# Mutating a nanobody against SdhE

The starting design was a nanobody set against a mostly helical face of SdhE, an FAD assembly factor from Hyphomicrobiales. All structures and binding outcomes described here were computed, not measured.

Target sequence: MNSFLQPGFSEAGGEIEGADLSDGLALDARRRRIRFRAWHRGTREMDMVLGPFVDSELDKLDEETVTALERLMSLPDRDLFTWFSTGNVPPEQDTPIFRRIKAFHTHTSPVNV

Starting nanobody: QVQLVESGGGSVQAGGSLRLSCAASGVTDSIDSMGWFRQAPGKQREFVAAINLKYDYAYYADSVKGRFTITRDNAKNTMYLQMDSLKPEDTAVYYCNADRYLSEDDYDEYWGQGTQVTVSS

Folding the sequences together gives this model.
Amino acid sequence: MNSFLQPGFSEAGGEIEGADLSDGLALDARRRRIRFRAWHRGTREMDMVLGPFVDSELDKLDEETVTALERLMSLPDRDLFTWFSTGNVPPEQDTPIFRRIKAFHTHTSPVNV
Amino acid sequence: QVQLVESGGGSVQAGGSLRLSCAASGVTDSIDSMGWFRQAPGKQREFVAAINLKYDYAYYADSVKGRFTITRDNAKNTMYLQMDSLKPEDTAVYYCNADRYLSEDDYDEYWGQGTQVTVSS
Repeated sequence: MNSFLQPGFSEAGGEIEGADLSDGLALDARRRRIRFRAWHRGTREMDMVLGPFVDSELDKLDEETVTALERLMSLPDRDLFTWFSTGNVPPEQDTPIFRRIKAFHTHTSPVNV
Repeated sequence: QVQLVESGGGSVQAGGSLRLSCAASGVTDSIDSMGWFRQAPGKQREFVAAINLKYDYAYYADSVKGRFTITRDNAKNTMYLQMDSLKPEDTAVYYCNADRYLSEDDYDEYWGQGTQVTVSS
């Protein structure tokens, strides 16, 4: 069994920049793209920030939070890594999804903080 | 193209230990990650632990950190989940999983048929 059994949505191949929100594809297709892209950032450091988090938590996120995650992942990795490593995040980026990723890496479980 | 077979499940008293095995066969040299999920009756499947094979890096759900450990035996193409300090809440069917990443934002995923773990209080 190679990659699916979801009707029609798991067969969307190819890379899609950002969120695939414009043509009505299922949330499952967006999650698969997020999982792939989380592990293909081009640096070990950013793979380690995003990869384990999405593997552990992505299936628990509602669509609104998945959209927020897609927007976060579209930001420059240099900025993201700085914010996660120092805690000096711009107020407009201090979002529930940002805090959830940060909490995952501190091994603290502040669900929904 | 990849087959996963779990073993090592069973019944144990709270505080006890079990070791699950996941033997991989077929075209295994291109697997990018392997992991464990579990599902209790009436609940959604949840992530337990995984290892990324590119970085040889294991990671765990918060509920099992410090109690469960992934190891591998590359010669046998087998991943293990050592489960210590078991709690009744760990009772579930445990599934082995493997992912093979493709070059175009997609991946193949493979699943075992599961092994039952029961922890009595």

Residues are numbered sequentially along each chain, without an antibody scheme.

In CDR2, N52, Y55, Y57 and Y59 covered a target patch built around W39, M48 and P52, with framework residues F47 and K65 adding contacts nearby. In CDR3, Y101 lay against target F36, W39 and H40, and Y107 against target R32 and R35. Four acidic CDR3 residues paired with target arginines: D99 with R35, D105 with R33, and both D106 and E109 with R32.

## K54R

K54R in CDR2 left predicted binding about the same and was not kept. The lysine had only grazed target D47, whereas arginine formed a salt bridge with it and hydrogen-bonded to the backbone of target W39. The pose shifted, however, and losses such as binder D99's bridge to target R35 may have offset the gain.

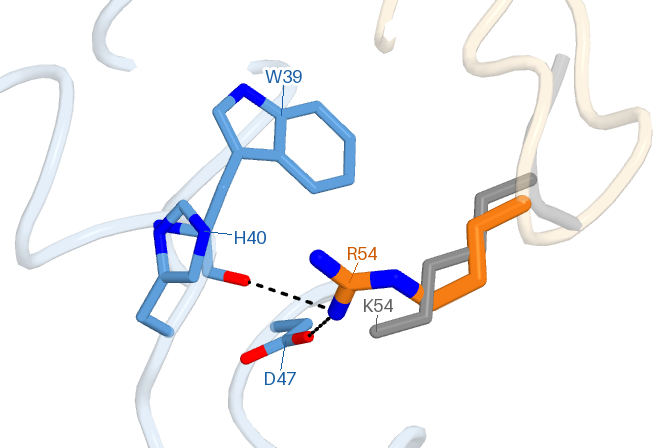
K54R beside target W39, H40 and D47, with the old side chain gray, the new one orange and target residues blue. Dashes in these pictures mark polar contacts in a single prediction; a bond that most other predictions lack is treated as absent in the text.

## Y101N

Predicted binding was weaker with Y101N in CDR3. The tyrosine had spanned target F36, W39 and H40, but asparagine reached only F36, and binder F47 and Y59 lost packing as the pose moved. A small polar amide is probably a poor cover for this aromatic surface.

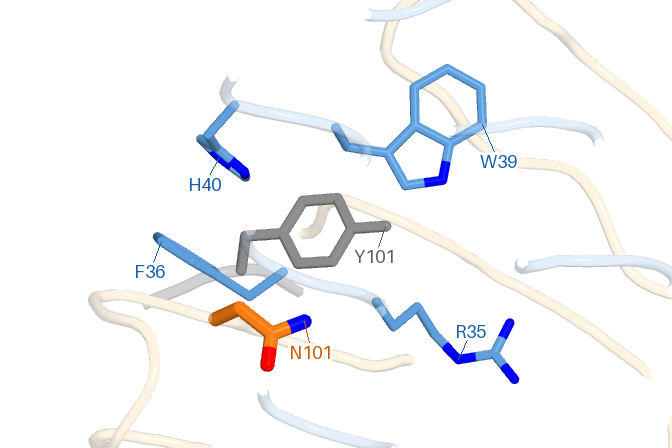
Y101N with target R35, F36, W39 and H40.

## D106F

D106F weakened predicted binding. This CDR3 position lost its salt bridge to target R32, the phenylalanine found no lasting partner, and the nanobody adopted a different pose. The charge pair may have helped set its orientation.

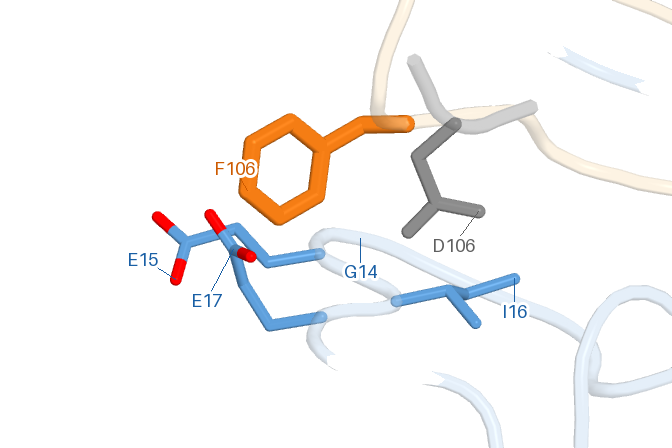
D106F near target G14, E15, I16 and E17, with the old binder laid onto the new pose.

## D108S

The D108S variant was also predicted to bind more weakly. In CDR3, D108 had no stable target contact, and serine merely brushed target E11. The pose shifted and binder F47 came off target D55, suggesting an indirect effect, perhaps through loop shape.

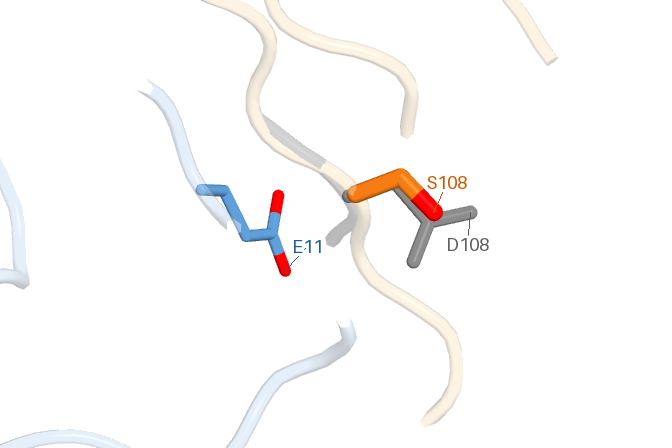
D108S near target E11, with the old binder superimposed on the new pose.

## D105N

With D105N, predicted binding was essentially unchanged, and the starting design remained the best design so far. The CDR3 aspartate had rested against target R33 and F36 and formed a salt bridge with R33, while asparagine only skimmed R32 and R33. Those contacts apparently contributed little in this design.

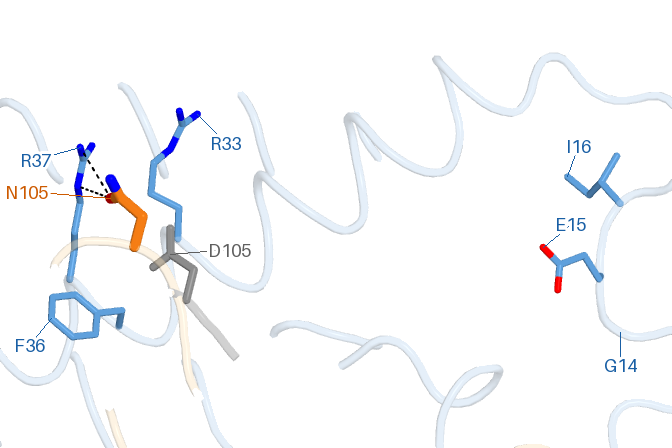
D105N with nearby target residues, including R33, F36 and R37.

## Y107E

Y107E in CDR3 gave weaker predicted binding. Glutamate might seem a natural partner for target R32 and R35, but it kept only the packing against R32, losing the backbone hydrogen bond there and all contact with R35. Arginines also offer flat surfaces, which a ring probably used better than another charge could.

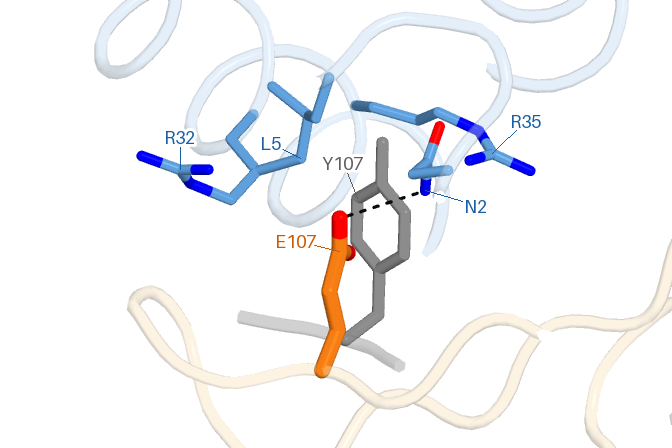
Y107E with target N2, L5, R32 and R35.

## E104L

Predicted binding became much weaker with E104L. Leucine reached target F36 and R37, where the CDR3 glutamate had held no steady contact. Yet the pose shifted, costing binder K65 its packing against target H107 and binder D99 its bridge to target R35. The local gain may have come at the expense of the wider fit.

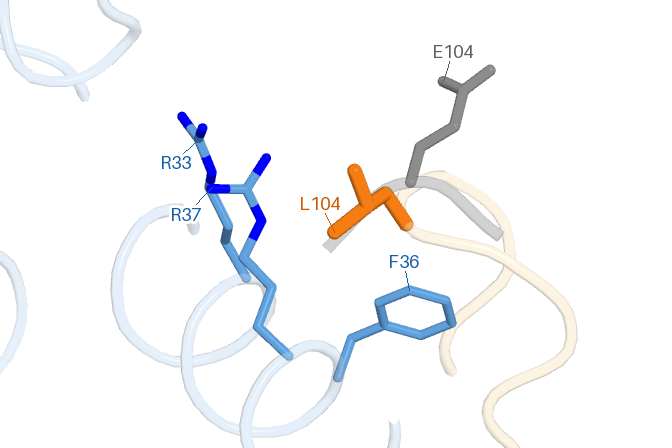
E104L beside target R33, F36 and R37, with the old binder overlaid on the new pose.

## Y101F

Y101F made predicted binding stronger. Phenylalanine retained the contacts with target F36, W39 and H40, and binder D105 gained packing against target R37. Taken with Y101N, this suggests that the site rewarded the ring and had no use for the hydroxyl, which is costly to bury unpaired. This variant became the best design so far, and the following mutations were made on it.

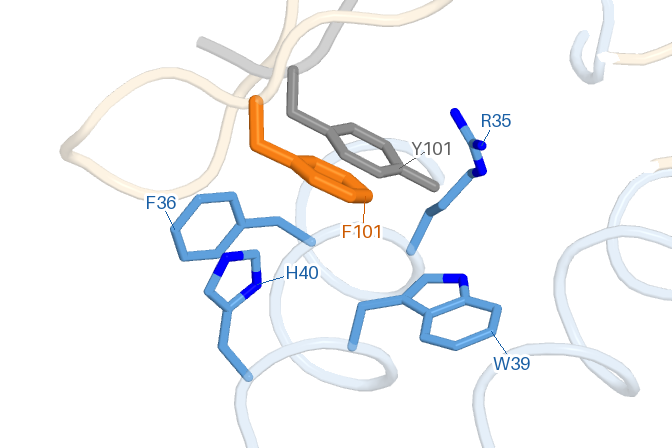
Y101F against target R35, F36, W39 and H40.

## Y55S

Y55S in CDR2 left predicted binding far weaker. The tyrosine had lain against target W39, R44, D47 and M48 and hydrogen-bonded to D47. With serine, the nanobody could not be placed reliably, so its contacts are unknown, but the large ring had probably been an anchor.

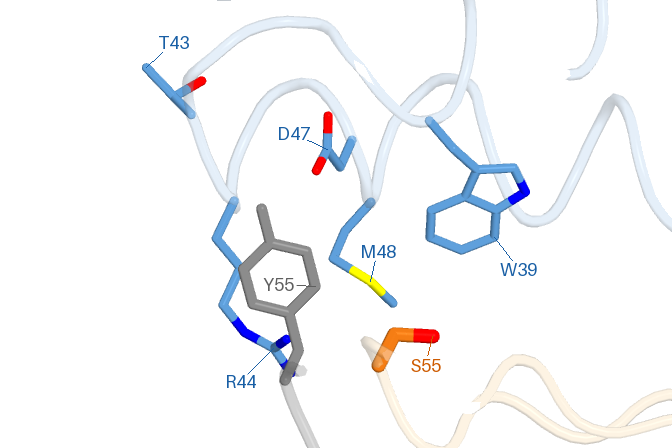
Y55S with target W39, T43, R44, D47 and M48.

## D106Y

Much weaker predicted binding followed D106Y. Like phenylalanine earlier, tyrosine gave up the salt bridge to target R32 and made no stable contact in return. The pose shifted, and binder F101 lost target W39. Both mutations point to a preference for negative charge here.

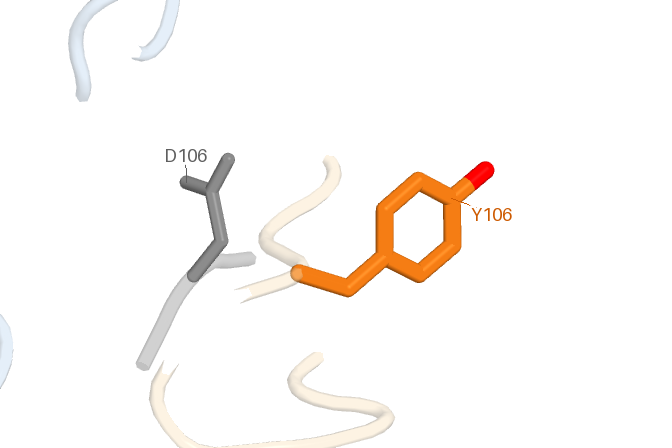
D106Y, with the old binder laid onto the new pose and no target residue close enough to draw.

## E109V

The E109V variant had weaker predicted binding. Valine could not replace this CDR3 glutamate's salt bridge to target R32. The loop also sat differently, with binder E104 taking over contacts to target R33, F36 and R37 from binder D105, apparently without making up the loss.

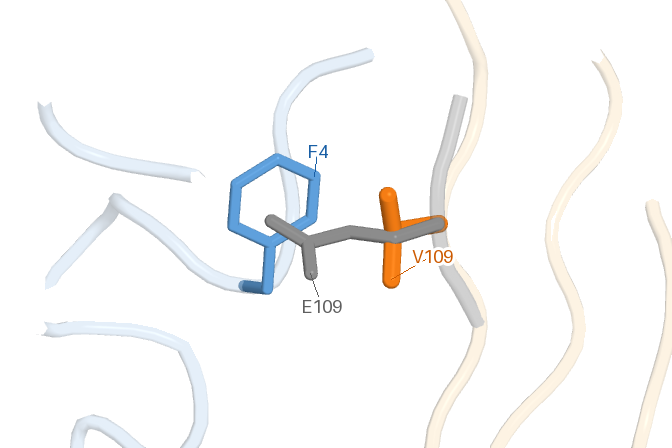
E109V near target F4, with the old binder superimposed on the new pose.

## L102Y

Predicted binding was weaker for L102Y in CDR3. Leucine and tyrosine alike only grazed target F36, so their own contacts do not explain the result. Elsewhere, contacts with target F36 and R37 passed from binder D105 to E104, hinting at a rearranged loop.

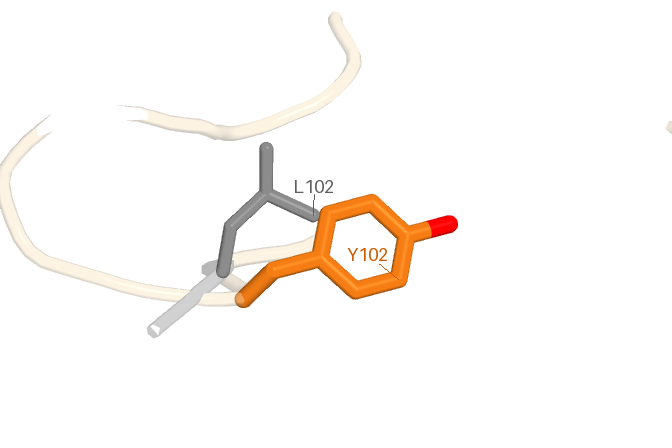
L102Y, with no target residue near enough to be shown.

## Y59S

Y59S weakened predicted binding greatly. The CDR2 tyrosine had covered target W39, P52 and D55 and hydrogen-bonded to D55, whereas serine scarcely reached D55 and S56. In the shifted pose, binder F101 also lost target W39 and H40, so the two rings may have supported each other's placement.

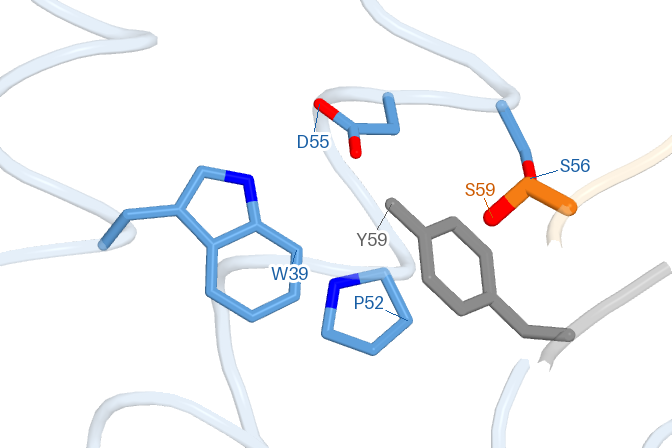
Y59S with target W39, P52, D55 and S56.

## R100S

With R100S, predicted binding was far weaker. Neither side chain at this CDR3 position touched the target consistently, yet the pose moved, pulling binder F101 off target W39 and binder D105 off target R33 and F36. The arginine may have organized the loop from within, though the contacts cannot establish that.

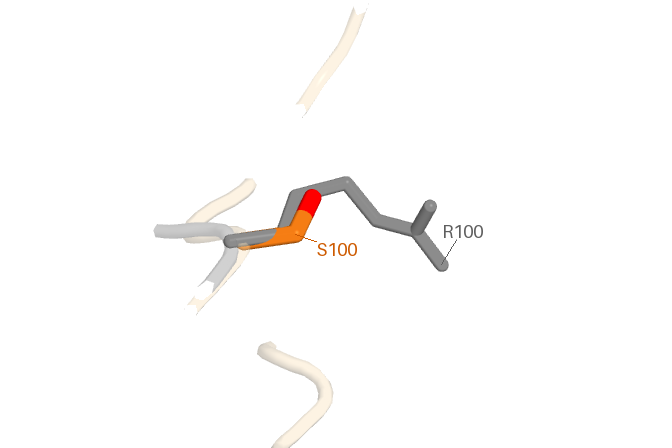
R100S, with no target residue within drawing distance.

## Y59H

Y59H gave weaker predicted binding, though less severely than Y59S. Histidine preserved the contacts with target W39, P52 and D55, including the hydrogen bond. Still, the pose shifted and binder D105 lost its packing. The smaller, more polar ring seems to have been only a partial substitute.

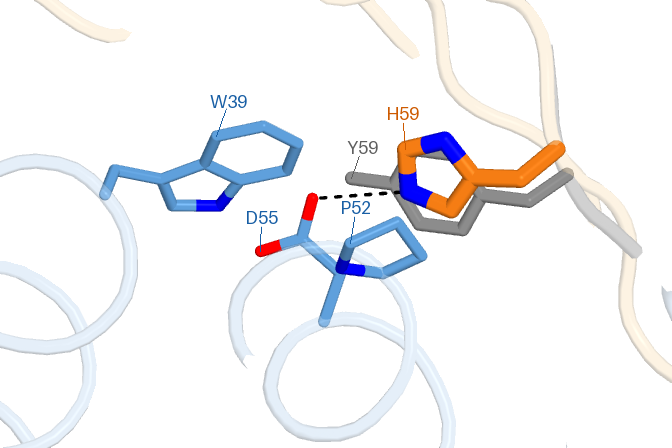
Y59H beside target W39, P52 and D55.

## D99E

D99E made no appreciable difference to predicted binding and was not carried forward. The pose shifted, and the longer acid lost the salt bridge to target R35 without finding another partner. That bridge was therefore probably worth little overall.

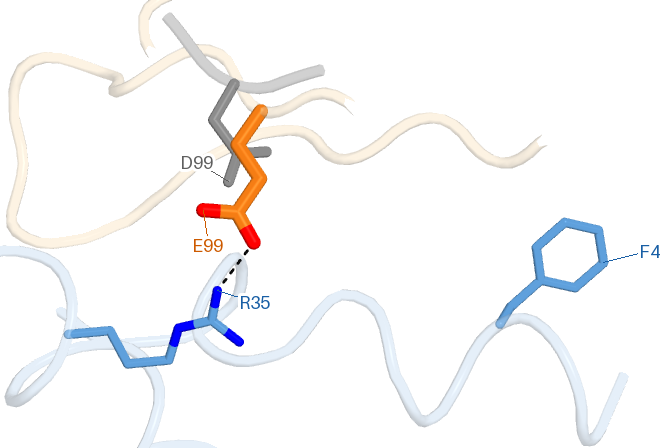
D99E near target F4 and R35.

## E109P

Predicted binding was much weaker with E109P. As with valine, the bridge to target R32 disappeared, but this time binder F101 also left target W39 and H40. Proline restricts the backbone and lacks an amide hydrogen, so it may have distorted CDR3 as well as removing the charge.

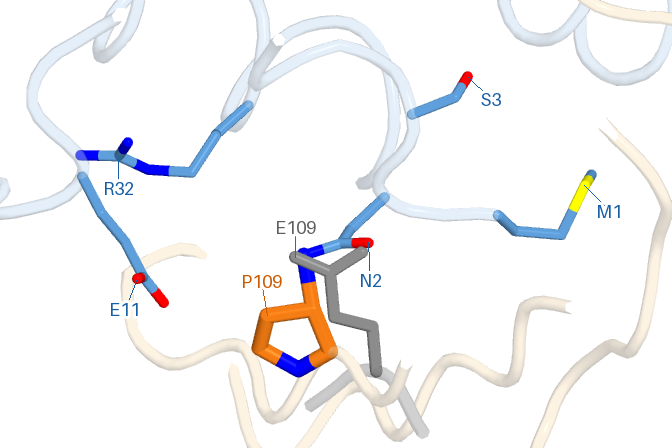
E109P with target M1, N2, S3, E11 and R32.

## D99L

D99L strengthened predicted binding and joined Y101F in the best design so far. Leucine lay against target R35 in place of the salt bridge, while binder E109 switched its own bridge from target R32 to R35. That arginine thus had both nonpolar packing and a countercharge, a plausible reason why leucine helped where glutamate had not.

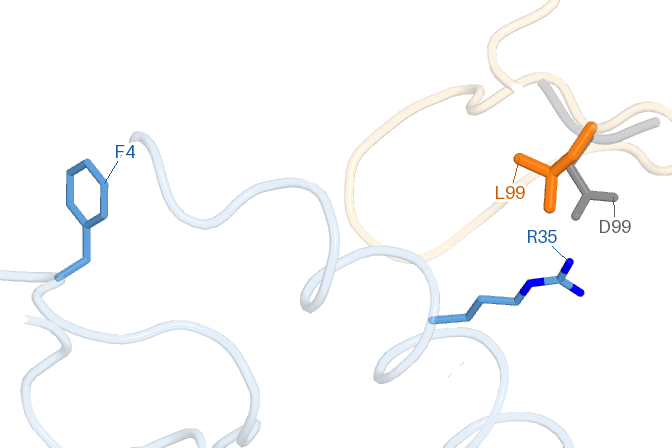
D99L near target F4 and R35.

## F101P

On the D99L/Y101F design, F101P made predicted binding far weaker. Proline held none of the ring's contacts with target F36, W39 and H40, and the nanobody took a different pose. Lost aromatic surface and a constrained backbone could both have contributed.

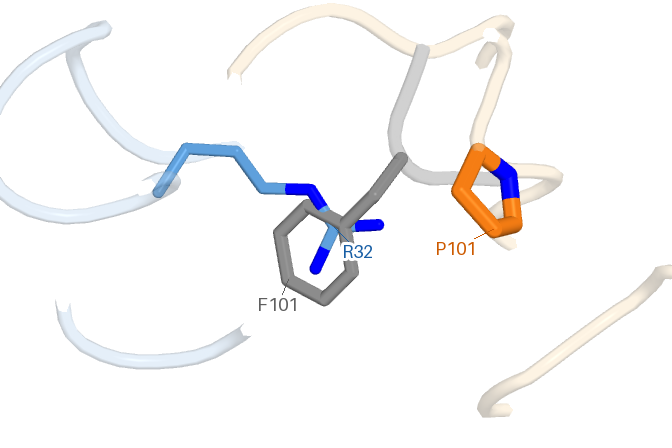
F101P near target R32, with the old binder overlaid on the new pose.

## The final design and what SdhE wants

The best design overall was D99L/Y101F, with a confidently modelled interface and much stronger predicted binding than the start.

Final nanobody: QVQLVESGGGSVQAGGSLRLSCAASGVTDSIDSMGWFRQAPGKQREFVAAINLKYDYAYYADSVKGRFTITRDNAKNTMYLQMDSLKPEDTAVYYCNALRFLSEDDYDEYWGQGTQVTVSS

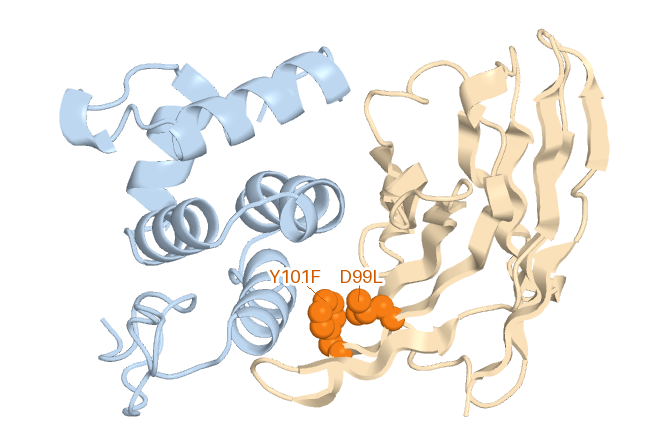
The final complex, with the target pale blue, the binder pale orange and the mutated side chains L99 and F101 as orange spheres.

The predictions favor aromatic rings around target W39. Binder positions 55 and 59 did best as tyrosines, which combined packing with hydrogen bonds to target D47 and D55. Position 101 did best as phenylalanine, against target F36, W39 and H40.

Around target R32 and R35, they favor a mixture of packing and charge: binder L99 and Y107 to lie against the arginines, and acids at 106 and 109 to pair with them. Salt bridges were not equally valuable, since those from binder D99 and D105 could each be lost with little predicted effect.

The predictions argue against small polar replacements for the binder's rings, aromatics at 106, valine at 109, and proline at 101 or 109. They also favor leaving binder R100, L102, E104 and D108 alone. These made little or no contact with the target, yet the mutation tried at each weakened predicted binding, possibly by changing how CDR3 presented the side chains that carry the interface.